The target was an inhibitor I9 domain-containing protein from Omphalotaceae.

Target sequence: MSNYIISFKDTATPEQIQEFQNEVTSGGGELKHTFKLNPGFSAKIQPQTLQAFKEKASLSDSIIASIEEDGVVTTQ

Starting binder sequence: GKIEVQVFKSEEPNFIRVEVIKDGEAISFKIDDRKKFDKNGNPVLTIKMKAKPYKDYSKKEKKELKKLLKEAAKKAMKRMKNYSKDFKVIVEFN

Modelled complex:
Amino acid sequence: MSNYIISFKDTATPEQIQEFQNEVTSGGGELKHTFKLNPGFSAKIQPQTLQAFKEKASLSDSIIASIEEDGVVTTQ
Amino acid sequence: GKIEVQVFKSEEPNFIRVEVIKDGEAISFKIDDRKKFDKNGNPVLTIKMKAKPYKDYSKKEKKELKKLLKEAAKKAMKRMKNYSKDFKVIVEFN
Repeated sequence: MSNYIISFKDTATPEQIQEFQNEVTSGGGELKHTFKLNPGFSAKIQPQTLQAFKEKASLSDSIIASIEEDGVVTTQ
Repeated sequence: GKIEVQVFKSEEPNFIRVEVIKDGEAISFKIDDRKKFDKNGNPVLTIKMKAKPYKDYSKKEKKELKKLLKEAAKKAMKRMKNYSKDFKVIVEFN
């Protein structure tokens, strides 16, 4: 179960963001932080929940702006 | 206070997503990791952040936020690249 940041478009309401957070916990994930100044949260997310988020993000009217994984830091 | 940073791989190439936590509160921003230089040849990093309520901040609050973002970006770059060079940090709010 990996850590992710889910970022939302400026049109997302707090209630819509909460619905995604509820899906994280319902799927067995763990909420980490809700961002104060920008729309989004960090969470540990189970693979099935993550896949559902990615499918929702692909819709043209999606409020999801990005899904970004905690990753190995590399120098380039 | 003490700040904590976590580094995430951004969906955009050449950007780094950073989460910063201070006093139990979290925000996120992106660093443009492409080398840029100002007119005097100094290396520049650009921080990009969506901050919907930013326009409602006082002058003091804006200054404190920019200071926090600059500190967090330097910490993230040091952690990620073992980067010790001085660089100018520019903050852009969207």

All structures and outcomes here came from a computational prediction of the interface, and none was measured in a lab.

## Variant 1: E19Q and I27P

Together, E19Q and I27P ranked far worse than the starting design. In the binder's second strand, Glu19 had hydrogen-bonded to target Ser42 and leaned on target Phe35. In the third, Ile27 had rested against target Leu37. The variant could not be placed reliably on the target. Glutamine drops a charge, while proline removes a backbone NH and suits strands poorly, so either edit could have been responsible.

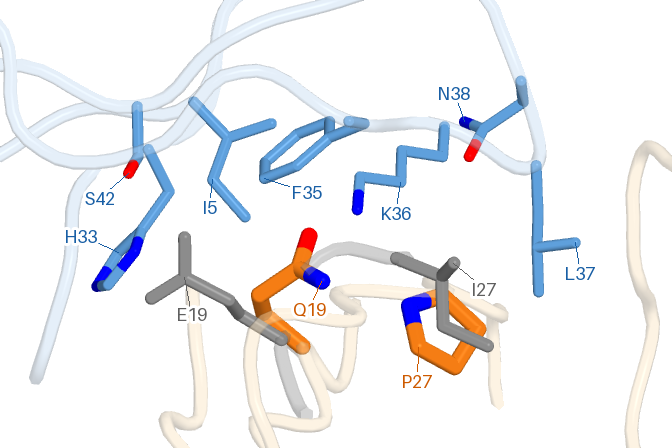
E19Q and I27P near target His33, Phe35, Leu37 and Ser42, with old side chains in gray, new ones in orange and target residues in blue. Only one of the repeated predictions is pictured each time, with dashes for its possible hydrogen bonds; the text follows the consensus of the predictions, so the two can differ.

## Variant 2: A51V

A51V was predicted to be neutral, and the starting design remained the running best. This binder loop position only grazed target Leu37, whether it held alanine or valine. The extra methyl groups apparently found little to cover, and binder Pro53 lost its contact with the same leucine.

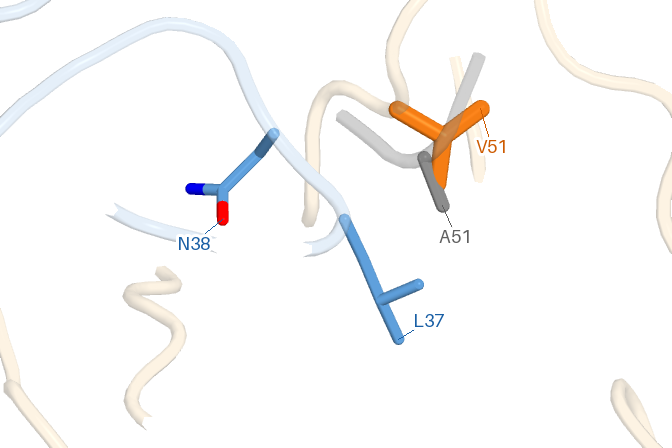
A51V beside target Leu37 and Asn38.

## Variant 3: M49Y

M49Y was predicted to weaken binding and was not kept. Met49, in the binder's fourth strand, had nestled against target Leu37. Tyrosine merely brushed target Leu37 and Asn38, and binder Pro53 also slipped off the leucine. A flexible methionine can probably mold itself around that side chain better than a rigid ring can.

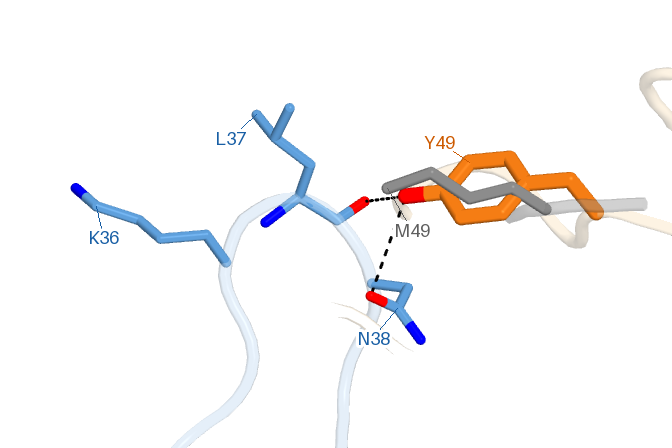
M49Y with target Lys36, Leu37 and Asn38.

## Variant 4: K50L and K81H

The predicted effect of K50L with K81H was strongly negative, and no dependable binding pose emerged. Binder Lys50 had sat in a loop at the fringe of target Phe8, Lys9, Asp10, Leu37 and Asn38, while helix residue Lys81 had just reached target Gln76. Losing a positive charge near target Asp10 may have mattered, but such faint contacts did not explain so large a drop.

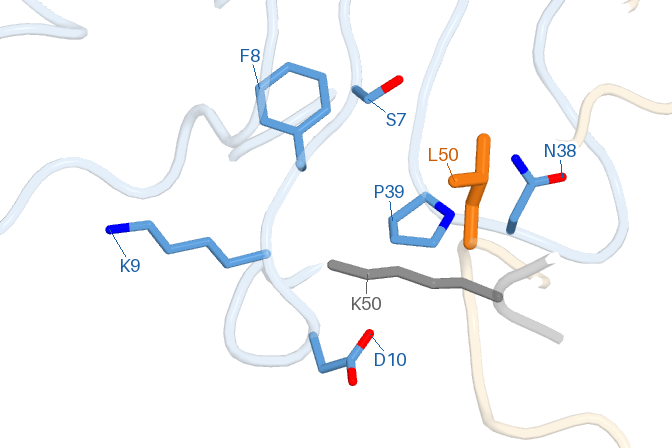
K50L near target Asp10, Asn38 and Pro39, with the variant overlaid on the earlier design's pose.

## Variant 5: K9L and K50D

Pairing K9L with K50D also ranked far worse, leaving the binder's placement uncertain. Binder Lys9, in a loop, had formed a main-chain hydrogen bond with target Glu69, which leucine could in principle keep. However, the edits removed two positive charges and added a negative one near target Glu69 and Asp10. An electrostatic mismatch was plausible, though neither edit was tested alone.

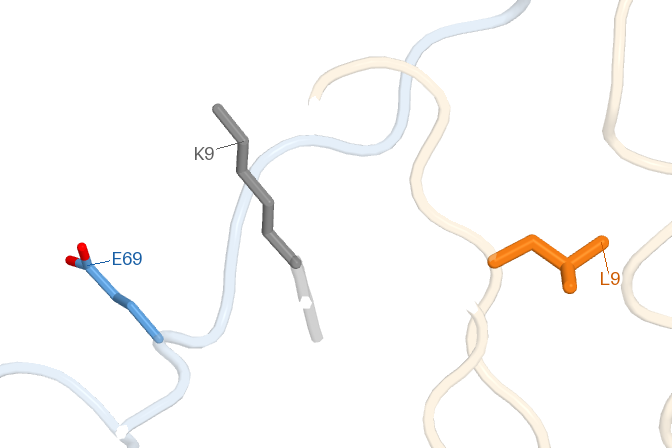
K9L beside target Glu69, with the variant superimposed on the earlier design's pose.

## Variant 6: I21V and M80Y

The combination of I21V and M80Y was predicted to strengthen binding and became the running best. In the binder's second strand, the smaller Val21 kept isoleucine's contact with target His33. In the helix, Met80 had skimmed target Thr74, whereas Tyr80 made no consistent contact. Elsewhere, binder Lys50 settled against target Asp10, and binder Pro53 left target Leu37. The gain may have come from a small shift in fit, and could not be assigned to either edit.

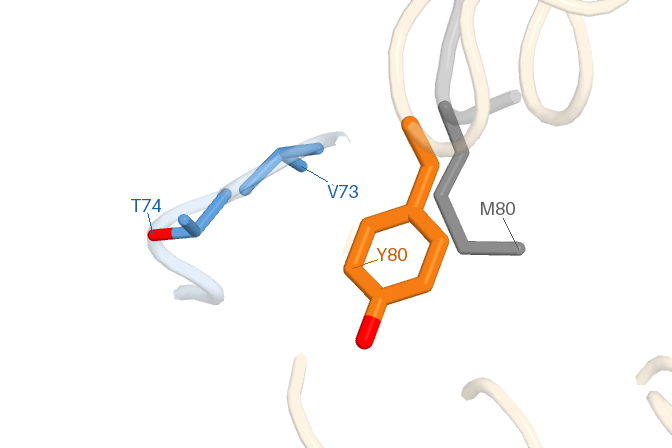
M80Y near target Val73 and Thr74.

## Variant 7: F8Y and A26T

F8Y plus A26T was predicted to be strongly deleterious relative to the new running best. Phe8, in the binder's first strand, had lain across target Asn3, Tyr4, Ile5, Glu68, Glu69 and Asp70, and tyrosine retained all but Glu68. In the third strand, Thr26 kept alanine's contacts with target His33 and Phe35 and its backbone bond to target Lys36, and added a hydrogen bond to His33.

However, binder Gln6 lost its hydrogen bond to target Asn3, and binder Lys50 lost its salt bridge to target Asp10. The added bulk may have nudged the binder out of position at a cost that the new bond could not repay.

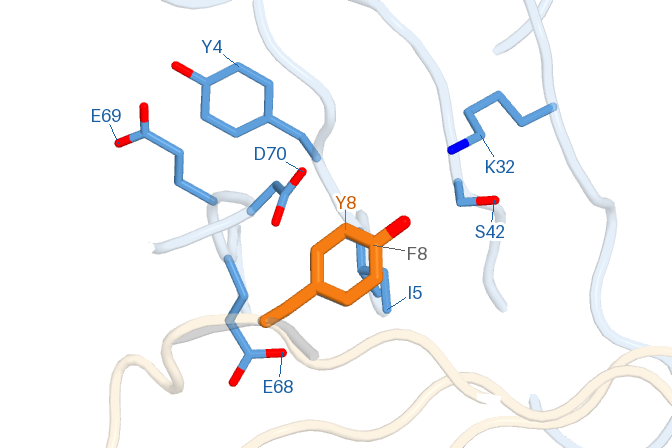
F8Y among target Tyr4, Ile5, Glu68, Glu69 and Asp70.

## Variant 8: Q6L and F8H

With Q6L and F8H, the binder ranked far worse and had no trustworthy pose. Gln6, in its first strand, had hydrogen-bonded to target Asn3 and Asp70, which a leucine side chain cannot do. Histidine at binder position 8 offered a smaller, more polar ring to the patch around target Ile5. Either change could have undermined this strand's fit.

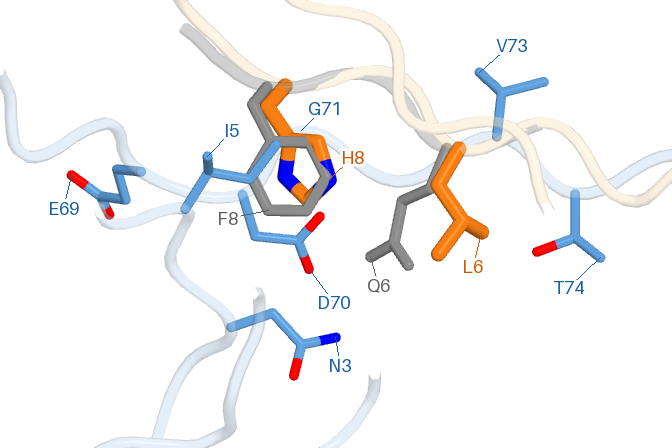
Q6L and F8H near target Asn3, Ile5, Glu69 and Asp70.

## Variant 9: E19F and Y57M

E19F with Y57M was predicted to weaken binding sharply, and the resulting arrangement was too uncertain to interpret. Binder Glu19 had touched target His33 and Phe35 and hydrogen-bonded to target Ser42, while loop residue Tyr57 had helped cover target Leu37. As in variant 1, the carboxylate was lost along with a partner of that leucine, so the two effects could not be separated.

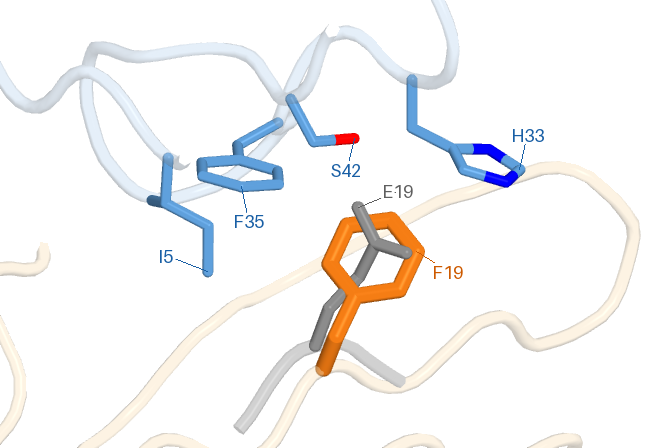
E19F with target Ile5, His33, Phe35 and Ser42.

## Variant 10: V7A and F8M

For V7A and F8M, the predicted effect was strongly negative. Binder Val7 had shared a backbone hydrogen bond with target Gly71, but alanine only skirted target Asp70, Gly71 and Val73. Binder Met8 still reached target Ile5 and Glu68 through Asp70, yet missed Asn3 and Tyr4. Binder Lys9 also lost its backbone bond to target Glu69, and Lys52 replaced Lys50 against target Asp10. Slimming two adjacent side chains seemed to have loosened the first strand's pairing with the target.

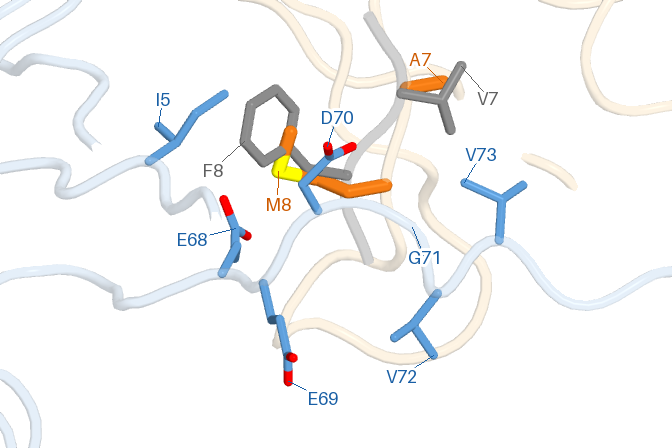
V7A and F8M alongside target Ile5 and Glu68 through Val73.

## Variant 11: R17Q

R17Q alone ranked far worse than the running best. From the binder's second strand, Arg17 had lain against target Ile5 and formed a salt bridge with target Glu68. The shorter, neutral glutamine still touched Glu68 but lost both the bridge and Ile5. Binder Glu11 lost its backbone bond to Glu68 too, and binder Lys52 again displaced Lys50 at target Asp10. Arginine's reach and charge probably both mattered.

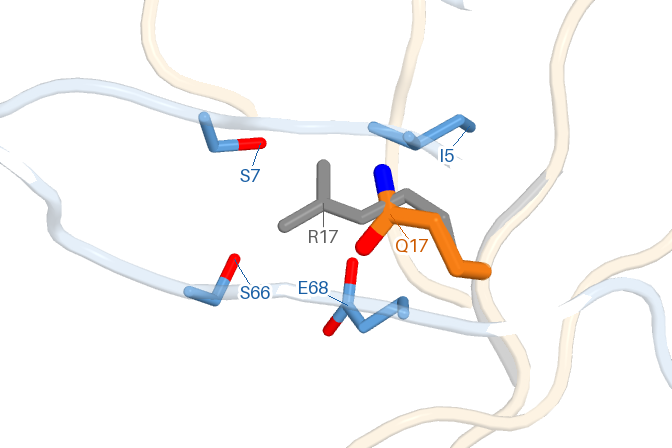
R17Q near target Ile5, Ser7, Ser66 and Glu68.

## Variant 12: S28T and A51V

S28T together with A51V was predicted to be beneficial, and both edits were carried forward. In the binder's third strand, Thr28 preserved serine's contact with target Phe35 and its backbone hydrogen bond to target Asn38, while fitting more closely against Asn38. Binder Val51 still only grazed target Leu37, and binder Lys50 moved off target Asp10.

Threonine adds a methyl group and favors strands, which could explain the gain. A51V had been neutral in the starting design, but S28T was never tried alone, so its role remained an inference.

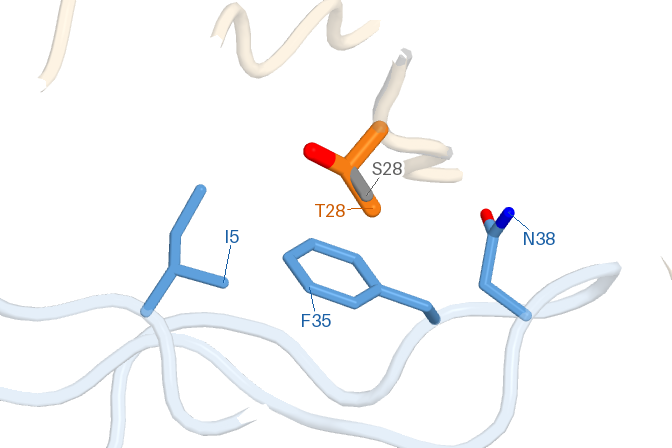
S28T with target Ile5, Phe35 and Asn38.

## Variant 13: A26R

A26R was predicted to be highly deleterious, and the binder no longer docked convincingly. Its Ala26 had tucked against target His33 and Phe35, with the backbone bonded to target Lys36. Such close strand pairing probably left too little room for a long, charged side chain. This fitted variant 7, where threonine had been part of another large drop.

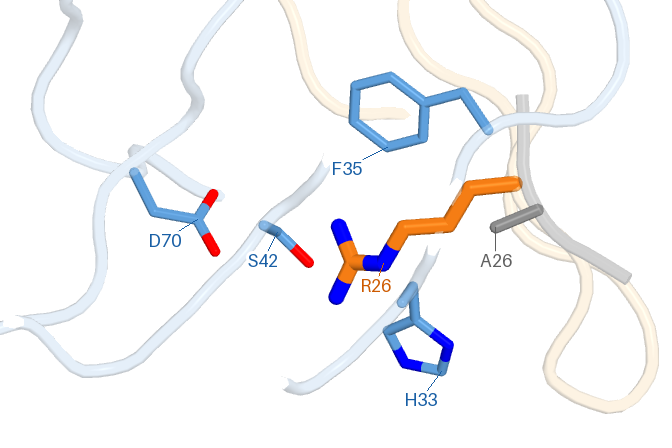
A26R near target His33, Phe35, Ser42 and Asp70.

## Variant 14: V7L

V7L ranked better and became the running best. In the binder's first strand, valine's backbone hydrogen bond to target Gly71 gave way to a contact between leucine and target Val72. The longer side chain likely buried nonpolar surface that valine could not reach, consistent with the poor showing of the variant containing alanine here.

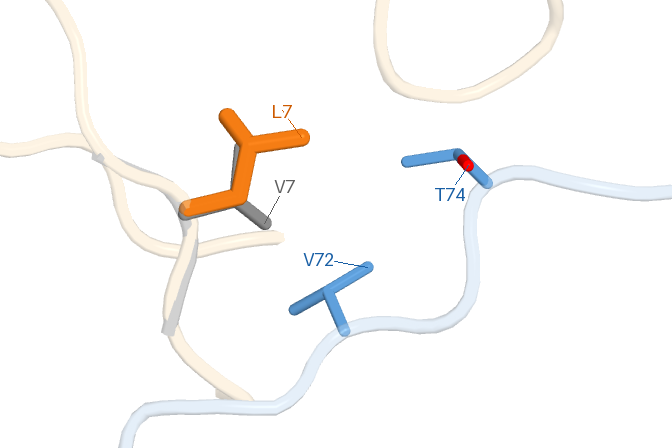
V7L beside target Val72 and Thr74.

## Variant 15: R79Y

R79Y was predicted to weaken binding and was dropped. Arg79, in the binder's helix, had made only glancing contact with target Thr74, and tyrosine found no lasting partner. Binder Leu7 gained a contact with target Val73, while binder Lys50 lost one with target Pro39. These indirect changes gave no clear explanation.

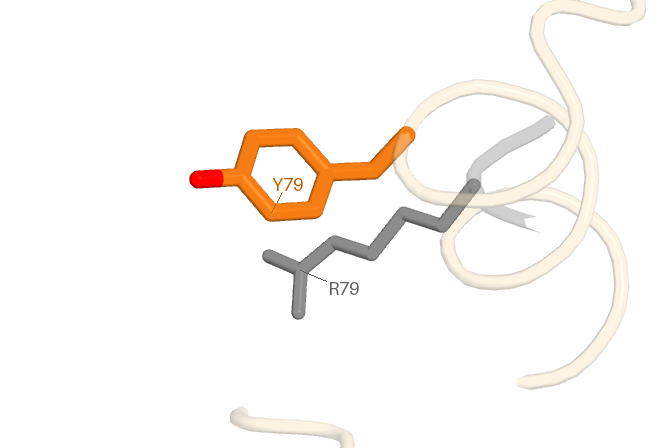
R79Y, with no target residue near enough to be drawn.

## Variant 16: A73G

A73G ranked far worse than the running best. Neither residue at this binder helix position held a contact with the target, yet binder Lys50 lost target Pro39 and binder Tyr57 lost target Leu37. Glycine tends to destabilize helices, so the edit may have weakened the scaffold supporting those loop residues.

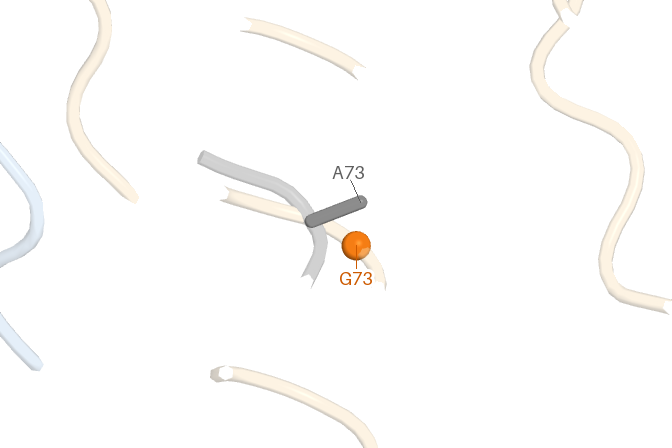
A73G, with the old binder overlaid on the new pose and no target residue close enough to show.

## The resulting design

Variant 14 was the overall best, carrying V7L, I21V, S28T, A51V and M80Y. It ranked far better than the start, and its interface was predicted with confidence.

Final binder sequence: GKIEVQLFKSEEPNFIRVEVVKDGEAITFKIDDRKKFDKNGNPVLTIKMKVKPYKDYSKKEKKELKKLLKEAAKKAMKRYKNYSKDFKVIVEFN

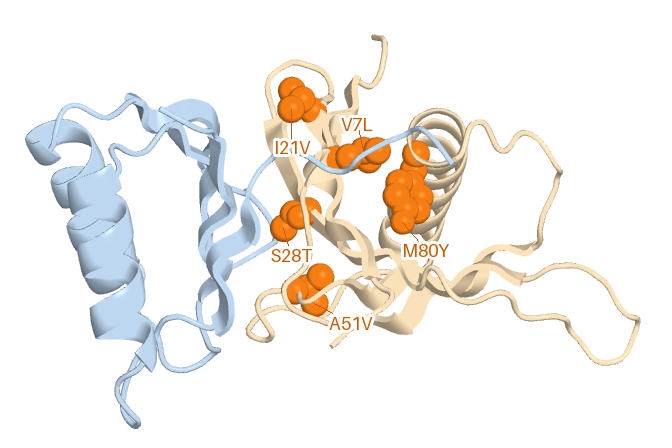
The final complex, with the target in pale blue, the binder in pale orange and side chains that differ from the start as orange spheres.

The predictions favored a binder that gripped two regions of this target. Around target Ile5 and Glu68 through Val72, they favored a long, positive Arg17 for Glu68 and an aliphatic Leu7 for Val72, both supported by single edits. Binder Phe8 supplied a broad nonpolar ring, Gln6 a polar partner for target Asp70, and Lys9 through Glu11 further hydrogen bonds.

Along target His33 through Pro39, they favored a small Ala26 and a flexible Met49, with binder Ile27, Tyr57 and Leu65 helping to enclose target Leu37. The best design also had compact Val21 and Thr28 against target His33 and Asn38, Glu19 bonded to target Ser42, and Lys50 paired with target Asp10, although these were only ever changed in combination.

The predictions argued against bulk at binder position 26, a neutral glutamine at 17, tyrosine at 49 or 79, and glycine at 73 in the helix. On the weaker evidence of paired edits, they also disfavored replacing binder Phe8, Glu19 or Lys50, or putting proline in the third strand.